Engineer: The target is a putative thioesterase from Beggiatoa.

Target sequence: MTETPKKLLYRYSFPIRWSDMDALGHVNNSRYFTFMEQARIEWLDSLGMKLEGEEGPVLVKAECNYLLPIVYPATITVDTYVGKTGRSSVPFIHEIYDSQQPTKIYAQGHVVMVWVNYHMGKSLPLPDLWRQHFDA

Starting minibinder: SAEARAVRETREAQDRLERLLDREGEPLDRAAAESALEDLKDALKDLEDLADELRRNGRSASGVDRKIESYVERANELFARYIERLQ

Folding the sequences together gives this model.
């Protein structure tokens, strides 16, 4: 990861489900992306934003570094950070860790979203409301 | 109902896994055990989804939550036996 500054936007905690585990007794690796997505949704909800129009964010890249397995039962915390934004692009950084032992870091996520017109698939500038929260 | 189906499927999957594990004088049928575990995971997911739906609609999920807790307790016991049989 480059030394790009990041800003914490939101912290969201929730218990994992028994059904998140695979047959090896660990949370399925694909489920980590769902945890990160839920955290982003909770951040948007905290802003009172409703994505009901013809434009909004789409995910264009997602990566996850798996540092420790998660085992049921666990309550996890997902921190959502924003990195350096472009005209239409926003990089999010997620850290996933144990809520009871915050030094127990399960994963780090790096995702890029682009603001688009859903119908046309055309990129659009990030909305001013988002930029206000990123710069505050 | 969707709850009744998920409850039935949960119990059936757990009973099937238990019967496989109870045959200690025979090698564990790993494919059958894995299938039962996958069915159990799917059935519990349906109950977990239902509990979440109830909460989103402002309704009590406490009854479904208690069932999930009971089934998870048994699932953990069966899973521990399953892991032991693999060794």
């Amino acid at each position: 990861m480059t030394e790009t500054p990041k800003k914490l936007l939101y912290r969201y905690s929730f218990p994992i489900r028994w059904s998140d585990m695979d047959a090896l007794g660990h949370v399925n690796n694909s489920r980590y992306f769902t945890f990160m997505e839920q955290a982003r949704i909770e951040w948007l909800d905290s802003l009172g934003m409703k994505l009901e129009g013809e434009e909004g964010p789409v995910l264009v890249k997602a990566e996850c570094n798996y540092l420790l397995p998660i085992v049921y039962p666990a309550t996890i915390t997902v921190d959502t950070y924003v990195g350096k934004t472009g005209r239409s692009s926003v990089p999010f950084i997620h850290e996933i860790y144990d809520s009871q032992q915050p030094t127990k870091i399960y994963a780090q996520g790096h995702v890029v979203m682009v603001w688009v017109n859903y119908h046309m698939g055309k990129s659009l500038p990030l909305p001013d409301l988002w930029r206000q929260h990123f710069d505050a | 109902s969707a709850e009744a189906r998920a409850v039935r499927e949960t119990r059936e999957a757990q009973d099937r896994l238990e019967r496989l594990l109870d045959r200690e004088g025979e090698p564990l049928d790993r494919a059958a055990a894995e299938s039962a575990l996958e069915d159990l995971k799917d059935a519990l997911k349906d109950l977990e989804d239902l509990a979440d739906e109830l909460r989103r609609n402002g309704r009590s999920a406490s009854g479904v939550d208690r069932k999930i807790e009971s089934y998870v307790e048994r699932a953990n016991e069966l899973f521990a036996r399953y892991i032991e049989r693999l060794q």

All structures and outcomes here are computed predictions, untested by experiment.

The first candidate is Y82->D, in the binder's third helix, where the tyrosine grazes the target's A23. Should it bind worse than the parent sequence?

Analyst: Yes, it is predicted to bind worse. Aspartate makes no lasting contact, and a short, charged side chain probably suits alanine's methyl group poorly.

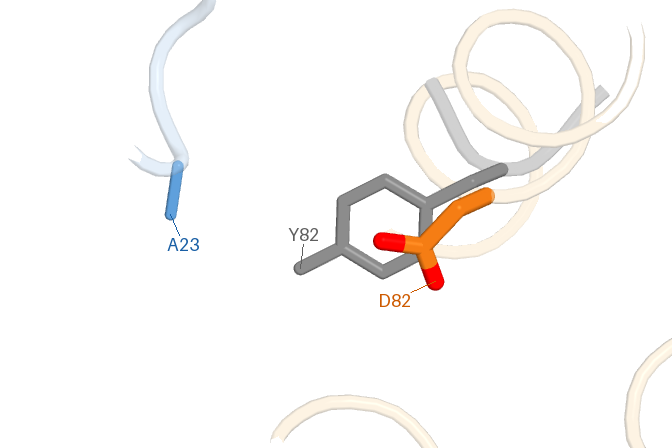
Y82->D beside the target's A23, with the old side chain gray, the new one orange and target residues blue. Dashes in these pictures mark polar contacts in a single prediction; a bond that most other predictions lack is treated as absent in the text.

Engineer: E48, in helix 2, rests against the target's R17 and hydrogen-bonds to S19 and the W18 backbone. How does E48->I alter the interaction?

Analyst: The predicted interaction is greatly diminished, with no reliable placement of the binder. A branched hydrocarbon seems ill-suited to this polar spot.

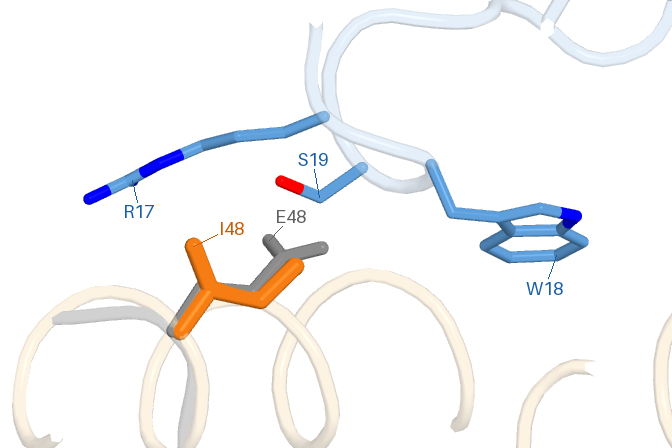
E48->I, overlaid on the parent's pose, with the target's R17, W18 and S19.

Engineer: Next door, D49 forms a salt bridge with the target's R17. Does D49->V lose or gain affinity?

Analyst: It loses predicted affinity, and its pose is uncertain. Valine cannot pair with arginine's charge, which is the likely cost.

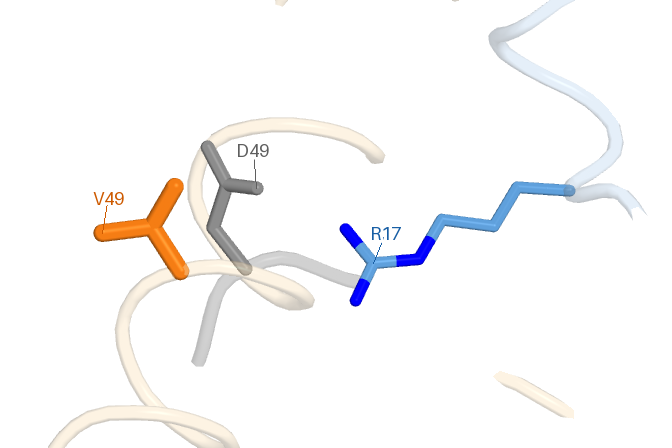
D49->V with the target's R17.

Engineer: N76, in helix 3, hydrogen-bonds to the target's W18. Estimate whether N76->S improves, impairs or maintains binding.

Analyst: It likely improves binding, and the swap joins the parent sequence. Serine keeps the hydrogen bond. Its smaller size may fit better beside the tryptophan, though the contacts alone don't explain the gain.

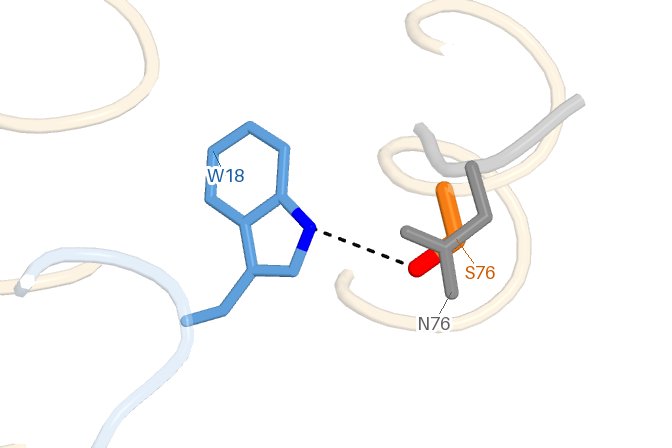
N76->S with the target's W18.

Engineer: F79, in helix 3, lies against the target's loop at A23 and G25. Should F79->Q bind worse?

Analyst: No, it is expected to bind better, so we carry it forward. Glutamine touches the target's W18 and A23 and hydrogen-bonds to the backbone of D22 and A23, while the binder's I83 now reaches L24. The amide probably satisfies exposed loop backbone, as a phenyl ring cannot.

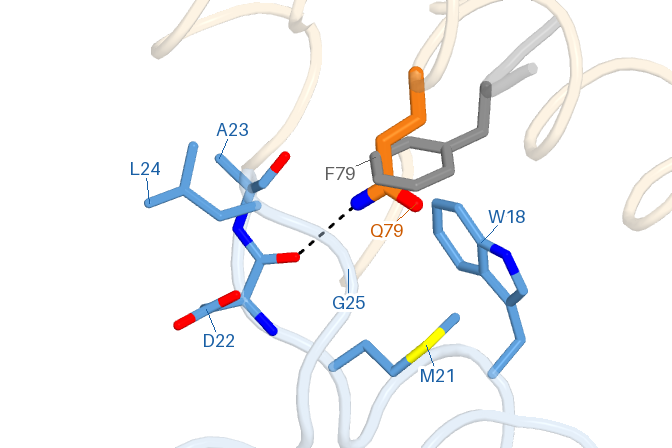
F79->Q with the target's W18 and M21 through G25.

Engineer: In helix 2, L37 touches the target's A23, and E48 still meets R17, W18 and S19. What does L37->F/E48->R do to the interaction?

Analyst: It sharply weakens the modelled interaction, leaving no dependable pose. The new arginine may repel the target's R17, but the bulkier phenylalanine could also contribute.

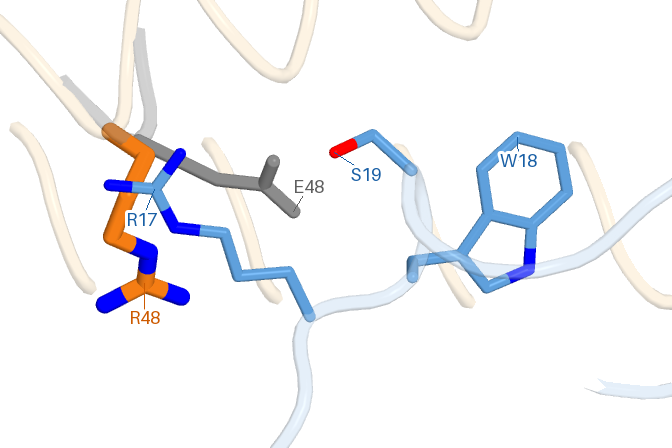
E48->R, overlaid on the parent's pose, with the target's R17, W18 and S19.

Engineer: Does E48->P, replacing that same hydrogen-bonding glutamate, lose or gain affinity?

Analyst: It loses a great deal of predicted affinity. Proline touches the target's R17 but makes neither hydrogen bond, and the binder's K45 moves away from R17. Proline also tends to distort helices, which may disturb the neighboring contacts.

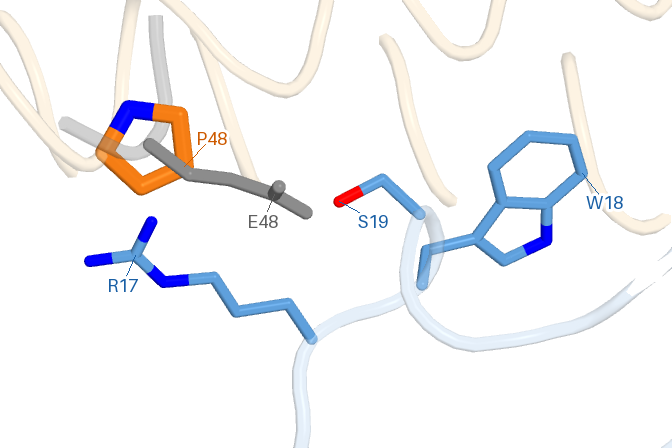
E48->P with the target's R17, W18 and S19.

Engineer: S76 hydrogen-bonds to the target's W18. What is your estimate for S76->A?

Analyst: It likely impairs binding. Alanine makes no stable contact, and the binder's Q79 also loses touch with W18. Since only a hydroxyl is removed, its hydrogen bond appears to matter.

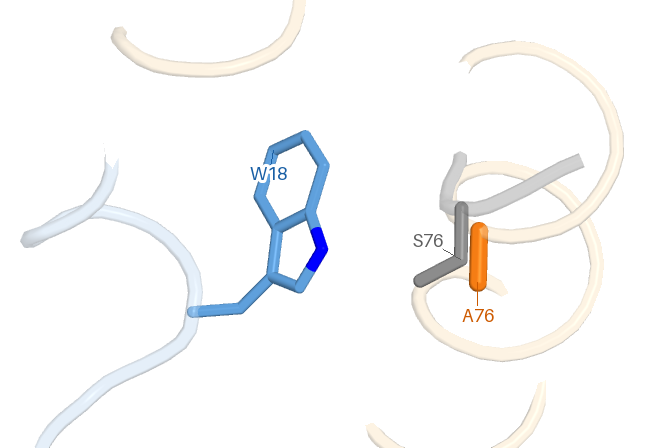
S76->A with the target's W18.

Engineer: L40, in helix 2, sits against the target's W18, while E48 bonds to S19 and the W18 backbone. Should L40->F/E48->D bind worse?

Analyst: No, predicted binding is about the same, and the parent sequence stays. Phenylalanine has no persistent contact, and aspartate only leans on the target's R17. Keeping a negative charge there may help, but the glutamate's hydrogen bonds are apparently dispensable in this pairing.

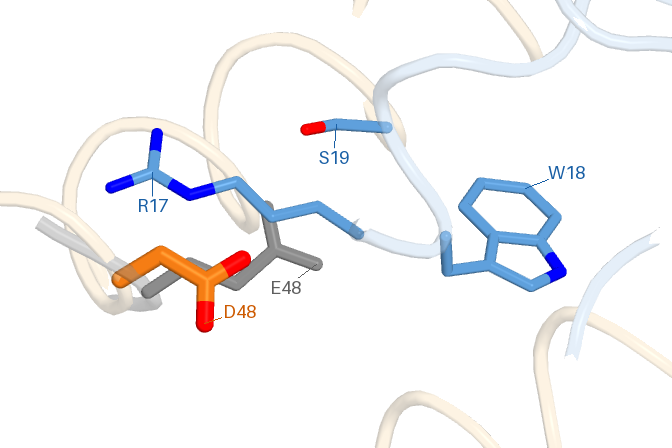
E48->D with the target's R17, W18 and S19.

Engineer: How does D49->I, at the salt bridge to the target's R17, change the interaction?

Analyst: The computed interaction is diminished. Isoleucine finds no steady partner, the binder's E48 loses its bond to the W18 backbone, and K45 shifts away from R17. As with valine, losing the charge probably explains it.

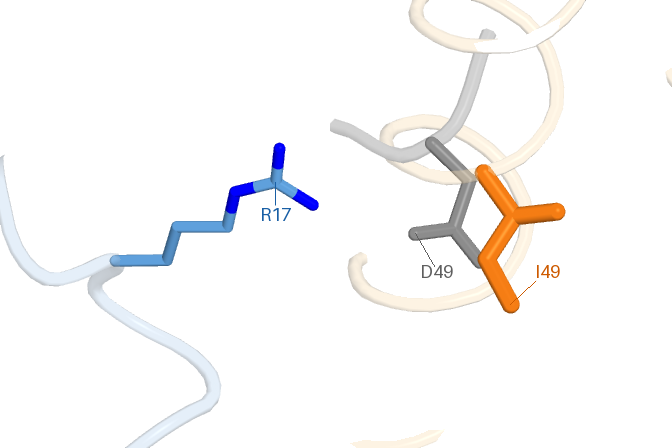
D49->I with the target's R17.

Engineer: K45, in helix 2, puts a positive charge near the target's R17, and E48 contacts R17, W18 and S19. Does K45->D/E48->Y lose or gain affinity?

Analyst: It gains predicted affinity and becomes the parent sequence. D45 forms a salt bridge with R17 and a hydrogen bond with S19. Y48 lies against R17 and keeps the bond to the W18 backbone. Turning repulsion into attraction plausibly helps, and aromatic rings pair well with arginine, but neither swap can be credited separately.

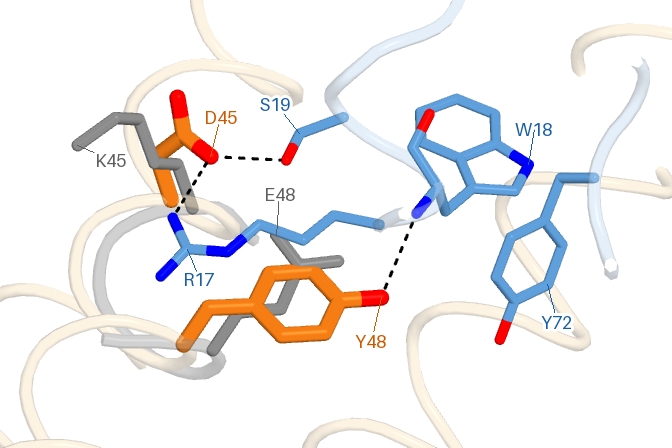
K45->D/E48->Y with the target's R17, W18, S19 and Y72.

Engineer: A75, in helix 3, nestles against the target's W18. Does A75->F improve, impair or maintain binding?

Analyst: It likely impairs binding. Phenylalanine still touches W18, but the binder's L40 no longer does, suggesting that the ring crowds the space around the tryptophan.

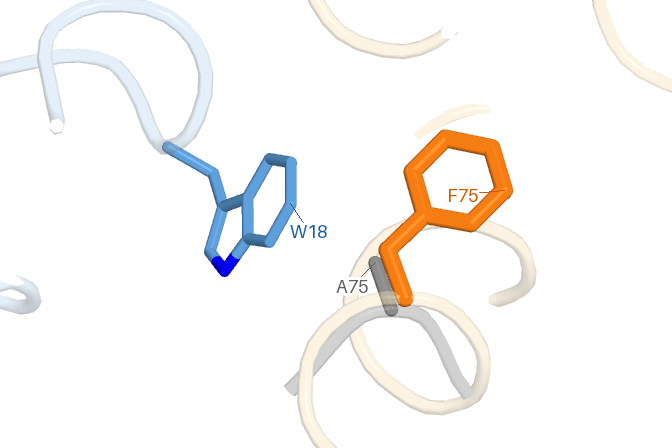
A75->F with the target's W18.

Engineer: L86, near the end of helix 3, only brushes the target's L24. Should L86->A bind worse?

Analyst: No, it should bind about equally in the prediction, and we keep the parent sequence. Alanine drops that marginal contact, which presumably contributed little.

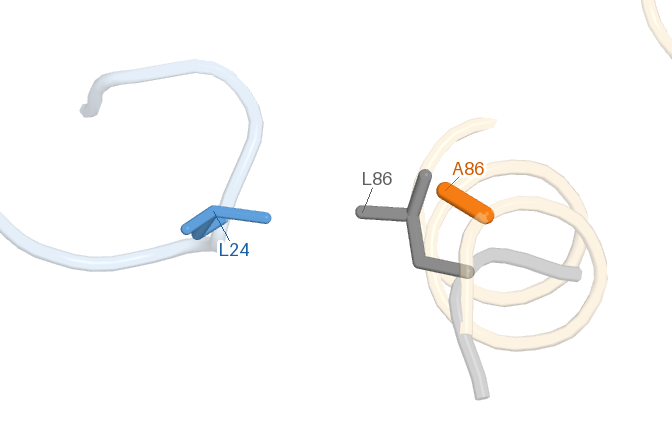
L86->A with the target's L24.

Engineer: K41, in helix 2, touches the target's S19, and I83, in helix 3, touches L24. How does K41->Y/I83->W affect the interaction?

Analyst: The predicted interaction is much weaker. Tyrosine reaches the target's W18, M21, D22 and A23 and bonds to the D22 backbone, while tryptophan stays on L24. However, the binder's Q79 loses its bond to the A23 backbone. Either large ring might disturb the fit against the loop, despite the added contacts.

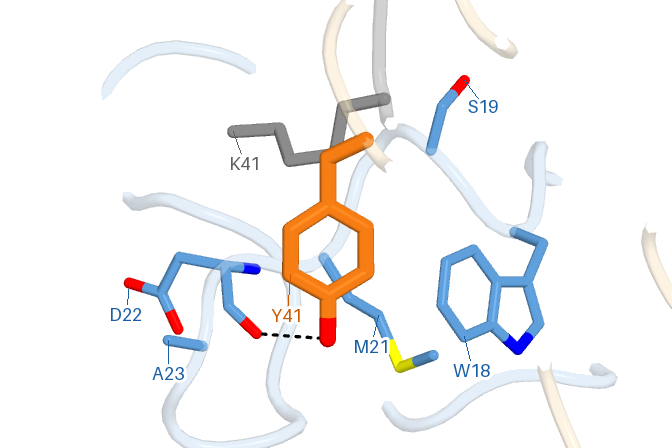
K41->Y with the target's W18, S19, M21, D22 and A23.

Engineer: S76 hydrogen-bonds to the target's W18, and Q79 to the D22 and A23 backbone. Does S76->I/Q79->L lose or gain affinity?

Analyst: It loses affinity in the prediction. Isoleucine touches the target's Y72, and leucine still meets W18 and A23, but those hydrogen bonds are gone. The binder's Y82 and I83 also part from A23 and L24. Greasy contact seems a poor substitute for the bonds, though each swap's share is unknown.

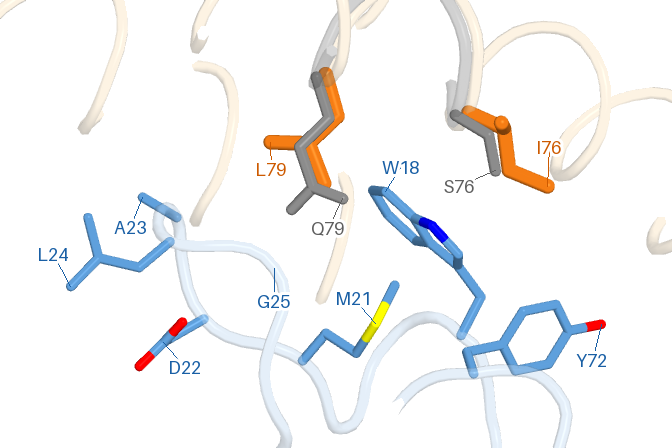
S76->I/Q79->L with the target's W18, M21 through G25, and Y72.

Engineer: Y48 lies on the target's R17 and bonds to the W18 backbone, while the binder's V72, in helix 3, touches the target's W18 and Y72. What do you estimate for Y48->H/V72->I?

Analyst: It likely impairs binding. Histidine keeps the R17 contact without the hydrogen bond, isoleucine keeps valine's partners, and the binder's K41 now touches W18. The smaller ring or the extra bulk at 72 could be responsible.

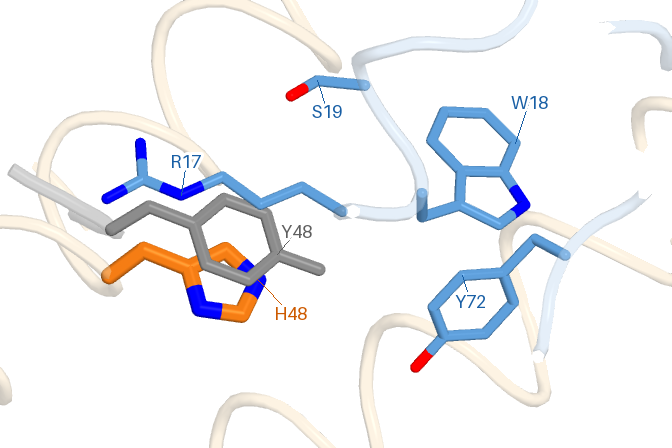
Y48->H with the target's R17, W18, S19 and Y72.

Engineer: Which design comes out best overall?

Analyst: The one carrying K45->D/E48->Y/N76->S/F79->Q. It is predicted to bind far better than the start, with a confidently modelled interface.

Final sequence: SAEARAVRETREAQDRLERLLDREGEPLDRAAAESALEDLKDALDDLYDLADELRRNGRSASGVDRKIESYVERASELQARYIERLQ

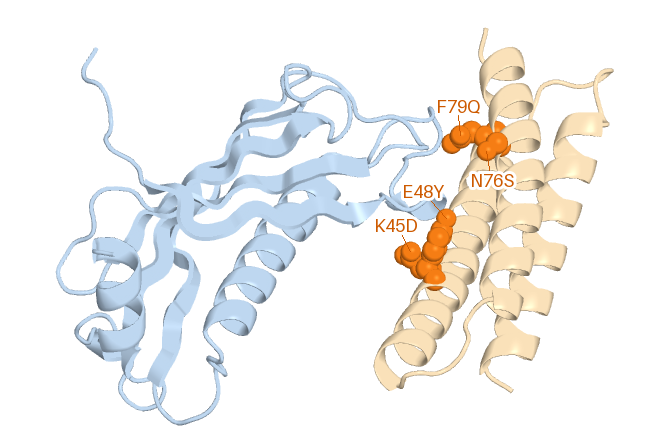
The final complex, with the target pale blue, the binder pale orange and side chains that differ from the start as orange spheres.

Engineer: What does this target want from a binder?

Analyst: The predictions favor acidic side chains around the target's R17, supplied by the binder's D45, D49 and D52. Position 48 does best as tyrosine, paired with D45, though acids also serve there.

The target's W18 is surrounded by the binder's L40, L44, V72 and a small A75, with a hydroxyl at 76 providing a hydrogen bond. The target's D22 to L24 loop favors an amide at 79 for its backbone, flanked by nonpolar contact from L37, Y82 and I83. Position 86 matters little.

The predictions argue against isoleucine or proline at 48, aliphatic residues at 49, a large ring at 75, losing the hydrogen bond at 76, and aspartate at 82. More tentatively, since these came in paired swaps, they disfavor arginine at 48, leucine at 79, and large rings at 41 and 83 together.